The target is a glycerol dehydratase reactivase beta/small subunit family protein from Oscillospiraceae.

Target sequence: MRPVEQERPTIKVFVASGYGRPATLLMLLHGIEEESIPFQVLEEQKGDAVALAWEASHQSRLEVGLGLDHDKLALHFGKLEADHPLFVISARSPEEQVRAIGANAARLVKKLPFKPLERQEEVNR

Starting nanobody, numbered sequentially along the chain: QVQLQESGGGLVQAGGSLRLSCAASGSSIRNLYVGWYRQAPGKQREFVAISWKDNIDYAGSVKGRFTISRDNAKNTVYLQMNSLEPEDTAVYYCNVFGGNKFYWGQGTQVTVSA

All structures and effects on binding described here are computed, and none has been tested by experiment.

The first mutant, F97W, uses the starting nanobody as its template and alters a CDR3 residue that rests against target L26, L29, F39 and V41. Predicted affinity decreases sharply. The mutant has no reliable modeled placement, possibly because the larger indole does not fit this hydrophobic patch between a helix and a strand.

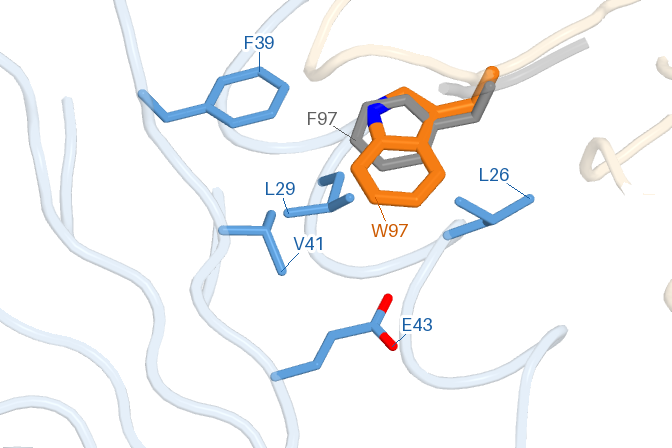
F97W beside target L26, L29, F39, V41 and E43, with the old side chain in gray, the new one in orange and target residues in blue. Each close-up shows one of several predicted models, with close polar atoms joined by dashes; the text goes by what most predictions agree on, which may be fewer bonds.

I50M changes a CDR2 residue that touches P22, A23 and L26 on the target helix. It ranks far worse than the template. How the mutant would bind is uncertain, but a long, flexible methionine may fill this spot less well than a compact, branched side chain.

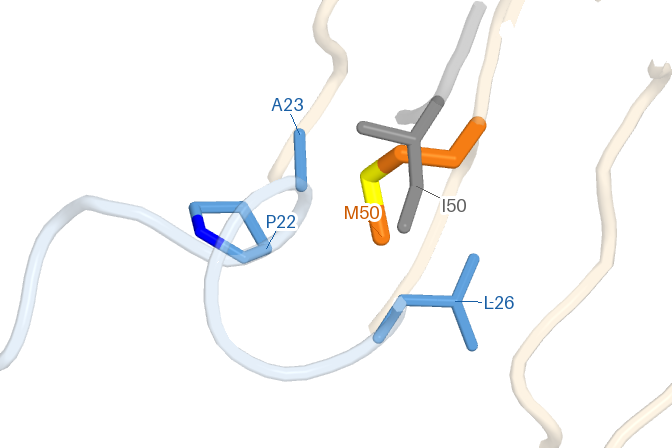
I50M with target P22, A23 and L26.

In CDR3, F102Q replaces a ring that lies against target L26, L29, H30, E33 and F39. The result is a large predicted loss. No dependable binding geometry emerges, and a polar amide is probably a poor partner for the target's leucines and phenylalanine.

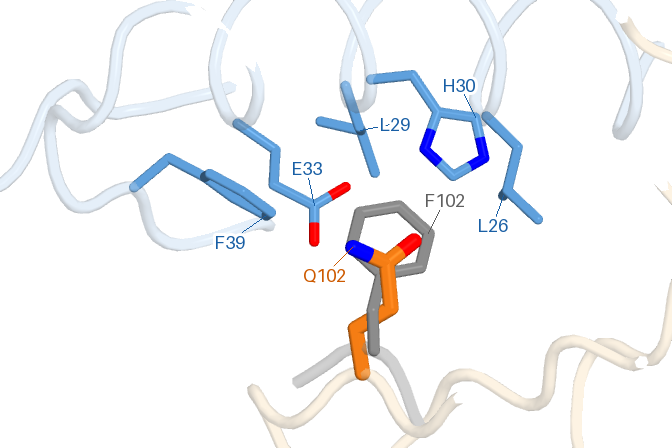
F102Q laid onto the template's pose, with target L26, L29, H30, E33 and F39.

N100M alters the CDR3 asparagine that touches target Q40 and hydrogen bonds to the backbone of target V41. This mutant scores far below the template. Its position on the target is unresolved, but methionine cannot reproduce the amide's bond to the strand, which may explain the loss.

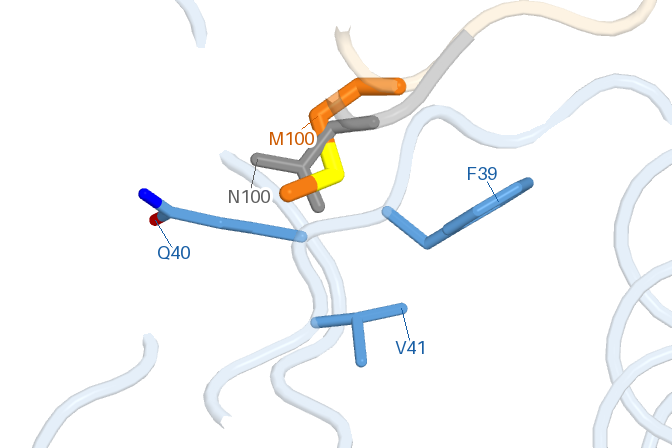
N100M beside target F39, Q40 and V41.

F97Y adds a hydroxyl to the CDR3 ring that contacts target L26, L29, F39 and V41. Predicted affinity decreases. Tyrosine keeps L26, L29 and F39 but loses V41, suggesting that the ring shifts to accommodate a polar group in nonpolar surroundings.

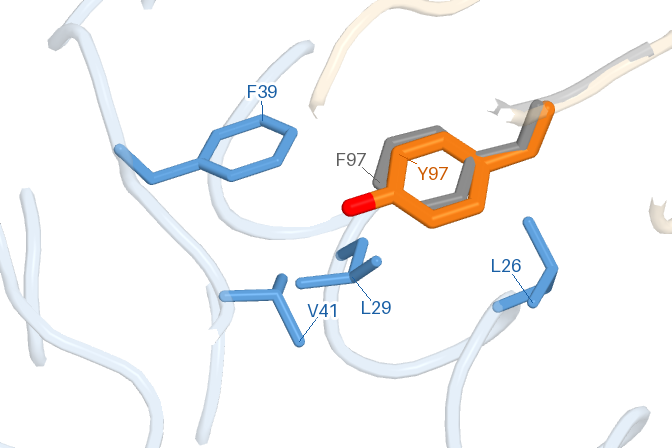
F97Y among target L26, L29, F39 and V41.

I50F puts an aromatic ring where the CDR2 isoleucine meets target P22, A23 and L26. A large predicted loss follows. The mutant cannot be placed with confidence, perhaps because the ring is too bulky to sit so close to the helix.

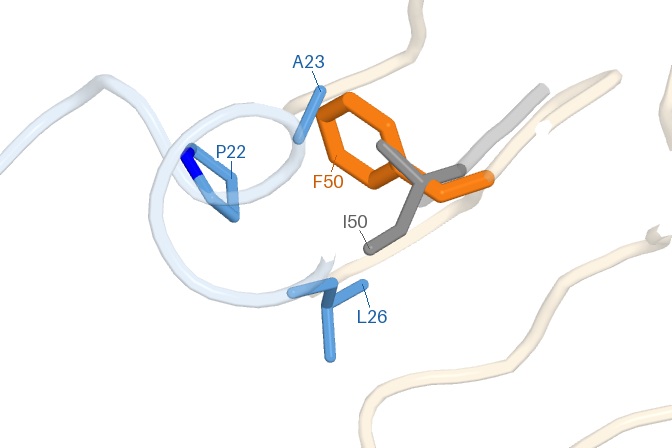
I50F next to target P22, A23 and L26.

F97L exchanges the CDR3 ring on target L26, L29, F39 and V41 for a smaller aliphatic group. It ranks worse than the template. Leucine retains only L26 and F39, so hydrophobic character alone seems insufficient without the reach to cover the patch.

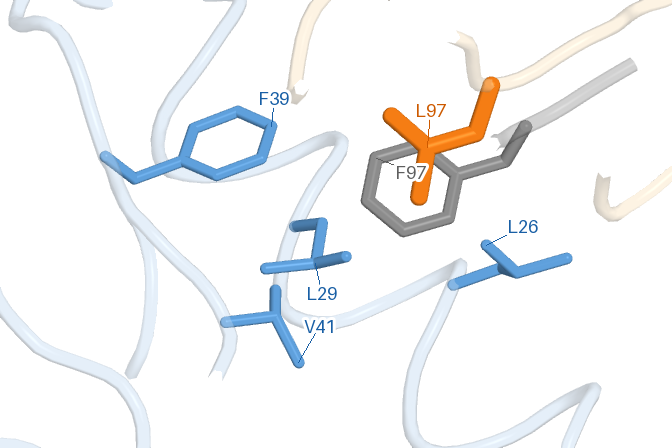
F97L with target L26, L29, F39 and V41.

F97V places a short, β-branched residue at the same site, where phenylalanine spans target L26, L29, F39 and V41. Predicted affinity decreases steeply. There is no trustworthy pose to inspect, but valine presumably reaches even less of the patch than leucine does.

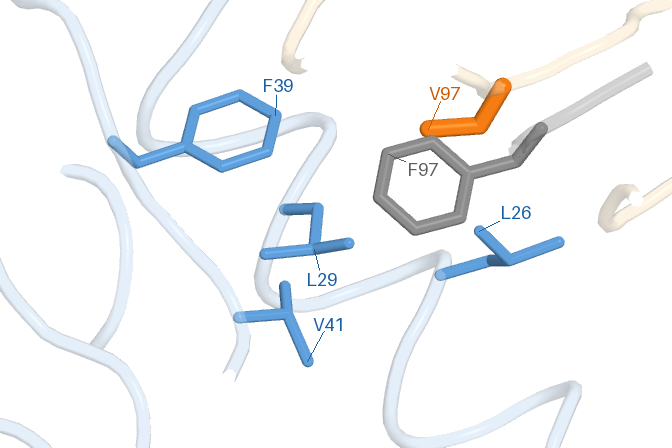
F97V beside target L26, L29, F39 and V41.

F102Y adds a hydroxyl to the CDR3 ring facing target L26, L29, H30, E33 and F39. The mutant scores far below the template. Its contacts cannot be assigned reliably, though taken with F102Q, the result suggests that this site tolerates a polar tip poorly.

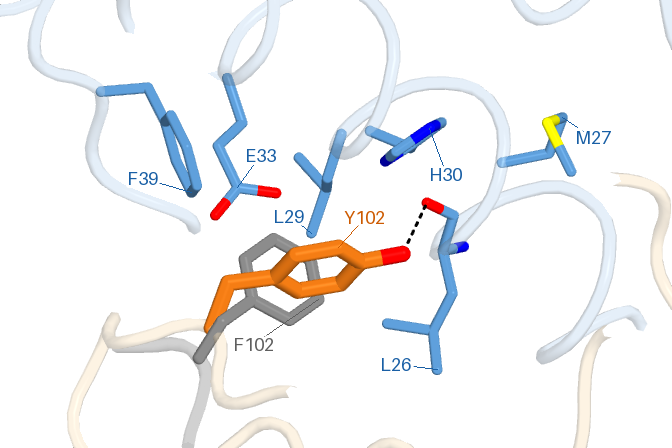
F102Y with target L26, M27, L29, H30, E33 and F39.

I50E introduces a negative charge at the CDR2 position that touches target P22, A23 and L26. It ranks far worse. No well-defined complex is obtained, and the likely cost is burying a carboxylate against nonpolar side chains.

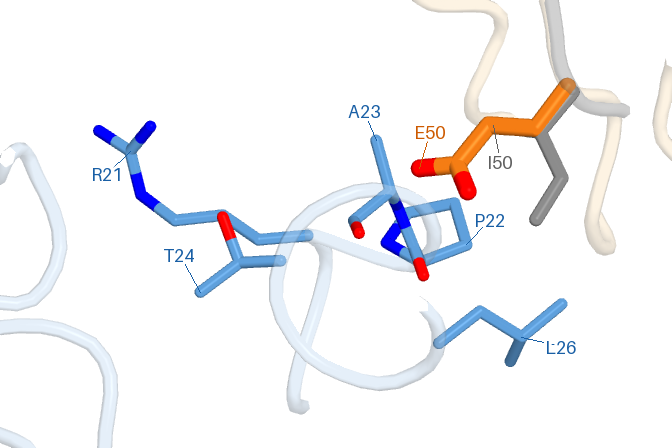
I50E laid onto the template's pose, with target R21, P22, A23, T24 and L26.

D57E lengthens an acidic CDR2 side chain whose only target contact is A23. Predicted affinity increases, and this mutant becomes the template. E57 lies against target R21 and P22 and hydrogen bonds to the backbone of A23, while binder W104 loses its hydrogen bond to target E33. The extra methylene probably lets the carboxylate reach the start of the helix, where exposed backbone NH groups suit a negative charge.

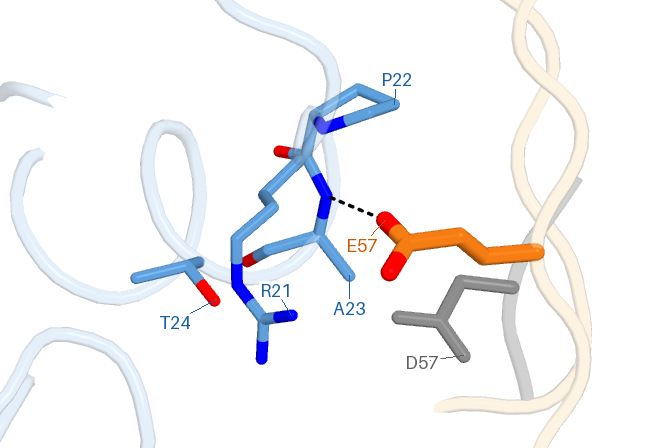
D57E beside target R21, P22, A23 and T24.

In CDR1, Y33L replaces a tyrosine that contacts target P22, L25 and L26 and hydrogen bonds to target E43. Against the new template, the predicted loss is large. Leucine touches only L26. Elsewhere, binder Y37 and W52 pick up target L26 and L25, respectively, and binder K53 forms a salt bridge with E43. These additions apparently cannot replace a ring that covers the helix while carrying a hydroxyl to the strand.

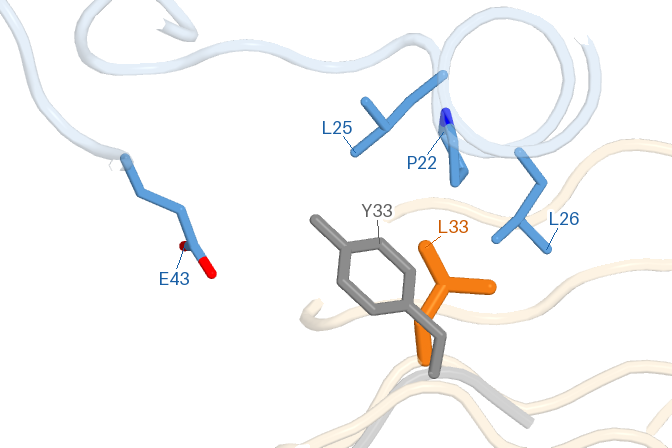
Y33L with target P22, L25, L26 and E43.

W52Y changes a CDR2 tryptophan that, in the current template, leans on target E43. The mutant ranks better and is carried forward, making the template D57E+W52Y. Y52 touches target P22 and hydrogen bonds to E43. Tyrosine may suit this site because it offers both a flat face for the proline and a hydroxyl for the carboxylate.

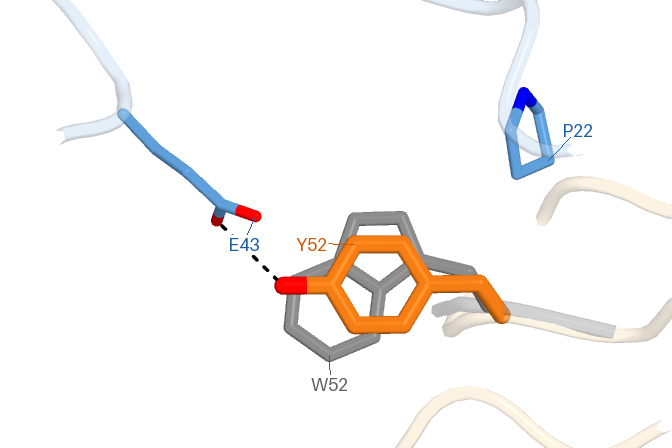
W52Y next to target P22 and E43.

N100Q extends the CDR3 amide that contacts target Q40 and bonds to the V41 backbone. Predicted affinity decreases greatly. Glutamine still touches Q40 but loses the hydrogen bond, although binder G99 gains a backbone-to-backbone bond with V41 and binder Y52 settles against target E43. As with N100M, the loss points to a need for a polar group at asparagine's exact reach.

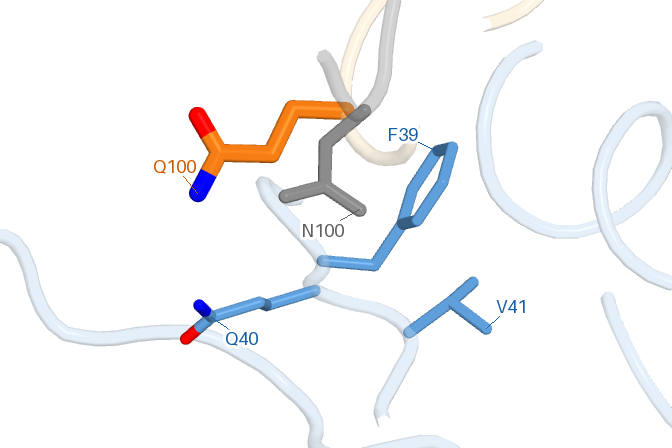
N100Q with target F39, Q40 and V41.

F102L substitutes leucine for the CDR3 ring, which now touches target L26, L29, H30 and E33. The change gives a predicted gain and joins D57E+W52Y in the template. L102 contacts target L29, H30, E33 and F39 but no longer L26. Target H30 switches its hydrogen bond from binder Y37 to binder N95, binder W104 regains its bond to target E33, and the backbone of binder F47 bonds to target E95. A smaller side chain that remains nonpolar may let the surrounding interface settle more favorably.

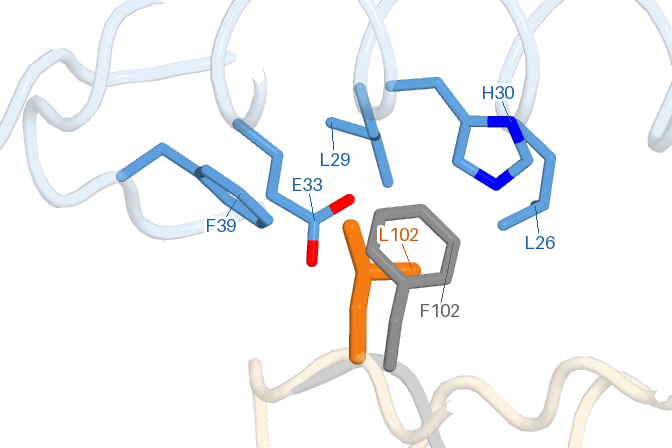
F102L among target L26, L29, H30, E33 and F39.

I50F recurs on this updated template, where the CDR2 isoleucine still meets target P22, A23 and L26. It scores far below the template. Phenylalanine touches the same residues, but binder Y52 loses target P22, and binder E57 loses target R21 and P22. The ring appears to wedge its CDR2 neighbors away from the helix.

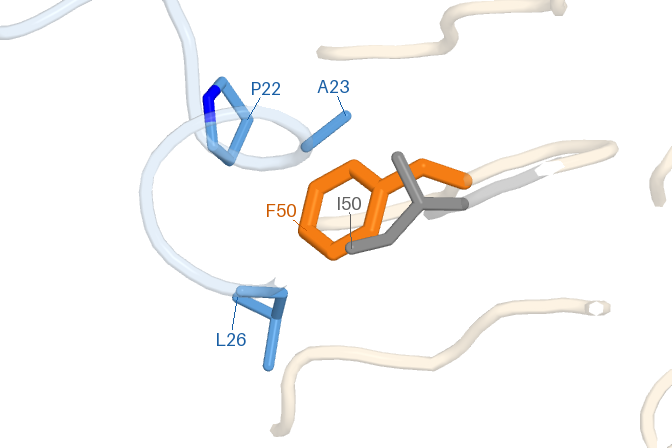
I50F in the updated template, with target P22, A23 and L26.

I50L moves the branch point of the same side chain, which contacts target P22, A23 and L26. Predicted affinity is about unchanged, and the template keeps isoleucine. Leucine holds P22 and L26 while losing A23, suggesting that a branched aliphatic group of this size matters more than that particular contact.

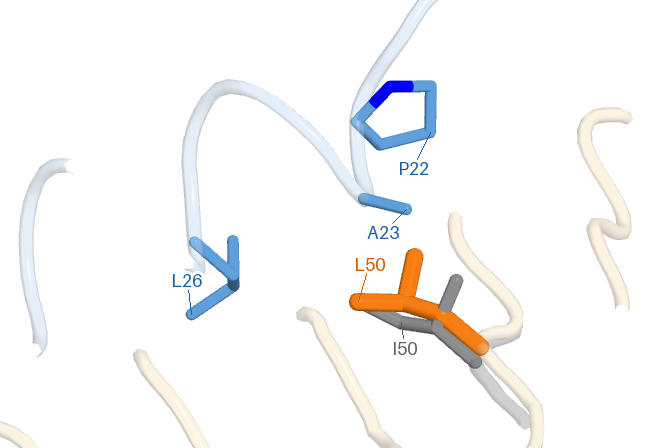
I50L beside target P22, A23 and L26.

At the base of CDR3, N95G removes the side chain that hydrogen bonds to target H30. The mutant ranks far worse. Glycine makes no persistent contact with the target, while binder Y33 gains packing against target E43. The missing bond is a plausible cause, and added backbone flexibility may also unsettle the loop.

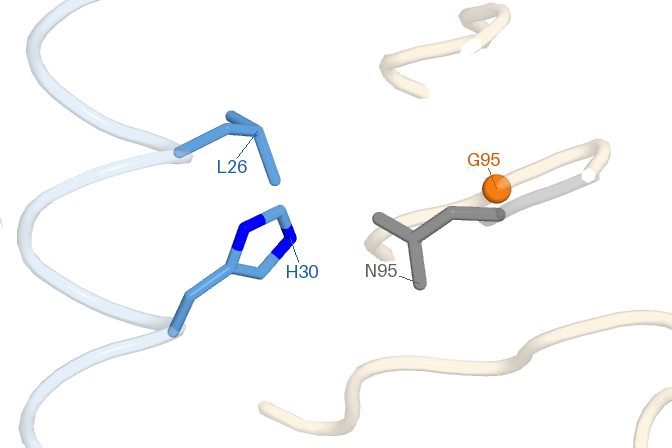
N95G with target L26 and H30.

F97V is repeated on the current template, in which the CDR3 phenylalanine still covers target L26, L29, F39 and V41. The outcome is again a large predicted loss. The mutant has no reliable placement, so the changes kept elsewhere do not seem to relieve the need for this ring.

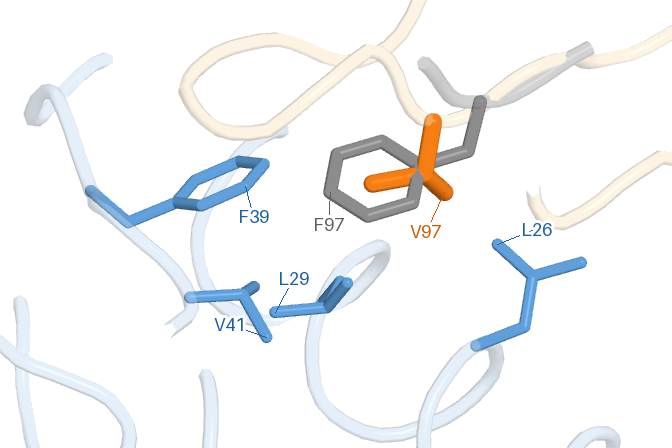
F97V in the current template, with target L26, L29, F39 and V41.

The best design overall is D57E+W52Y+F102L. It ranks far better than the starting nanobody, and its interface is predicted with confidence.

Final sequence: QVQLQESGGGLVQAGGSLRLSCAASGSSIRNLYVGWYRQAPGKQREFVAISYKDNIEYAGSVKGRFTISRDNAKNTVYLQMNSLEPEDTAVYYCNVFGGNKLYWGQGTQVTVSA

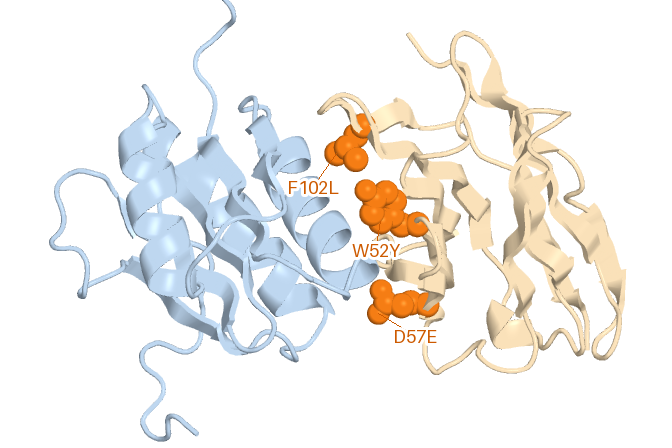
The final complex, with the target in pale blue, the binder in pale orange and the side chains changed by D57E+W52Y+F102L as orange spheres.

The predictions favor a binder that covers the target helix from P22 to E33 and the neighboring strand from F39 to E43 with closely sized hydrophobic side chains. Binder position 97 does best with phenylalanine, which spans target L26, L29, F39 and V41. Position 50 takes isoleucine or leucine against target P22 and L26, and position 102 does better with leucine than with phenylalanine. At position 33, tyrosine combines packing on the helix with a hydrogen bond to target E43.

Around this core, the predictions favor polar groups of suitable length: binder E57 for the backbone of target A23, N100 for the backbone of target V41, and N95 for target H30. Tyrosine is preferred to tryptophan at binder position 52, although in the final model it keeps only its contact with target P22, leaving the role of its bond to E43 uncertain. Binder framework residues Y37, Q44, R45, F47 and W104, along with CDR2 N55, also touch the target, but no mutant tests them.

The changes to avoid, on these predictions, are polar or charged groups at binder positions 50, 97 and 102, a bulky or long flexible residue at 50, and a larger or smaller side chain at 97. Replacements that give up the hydrogen bonds of binder Y33, N95 or N100 are also disfavored, even when new contacts appear elsewhere.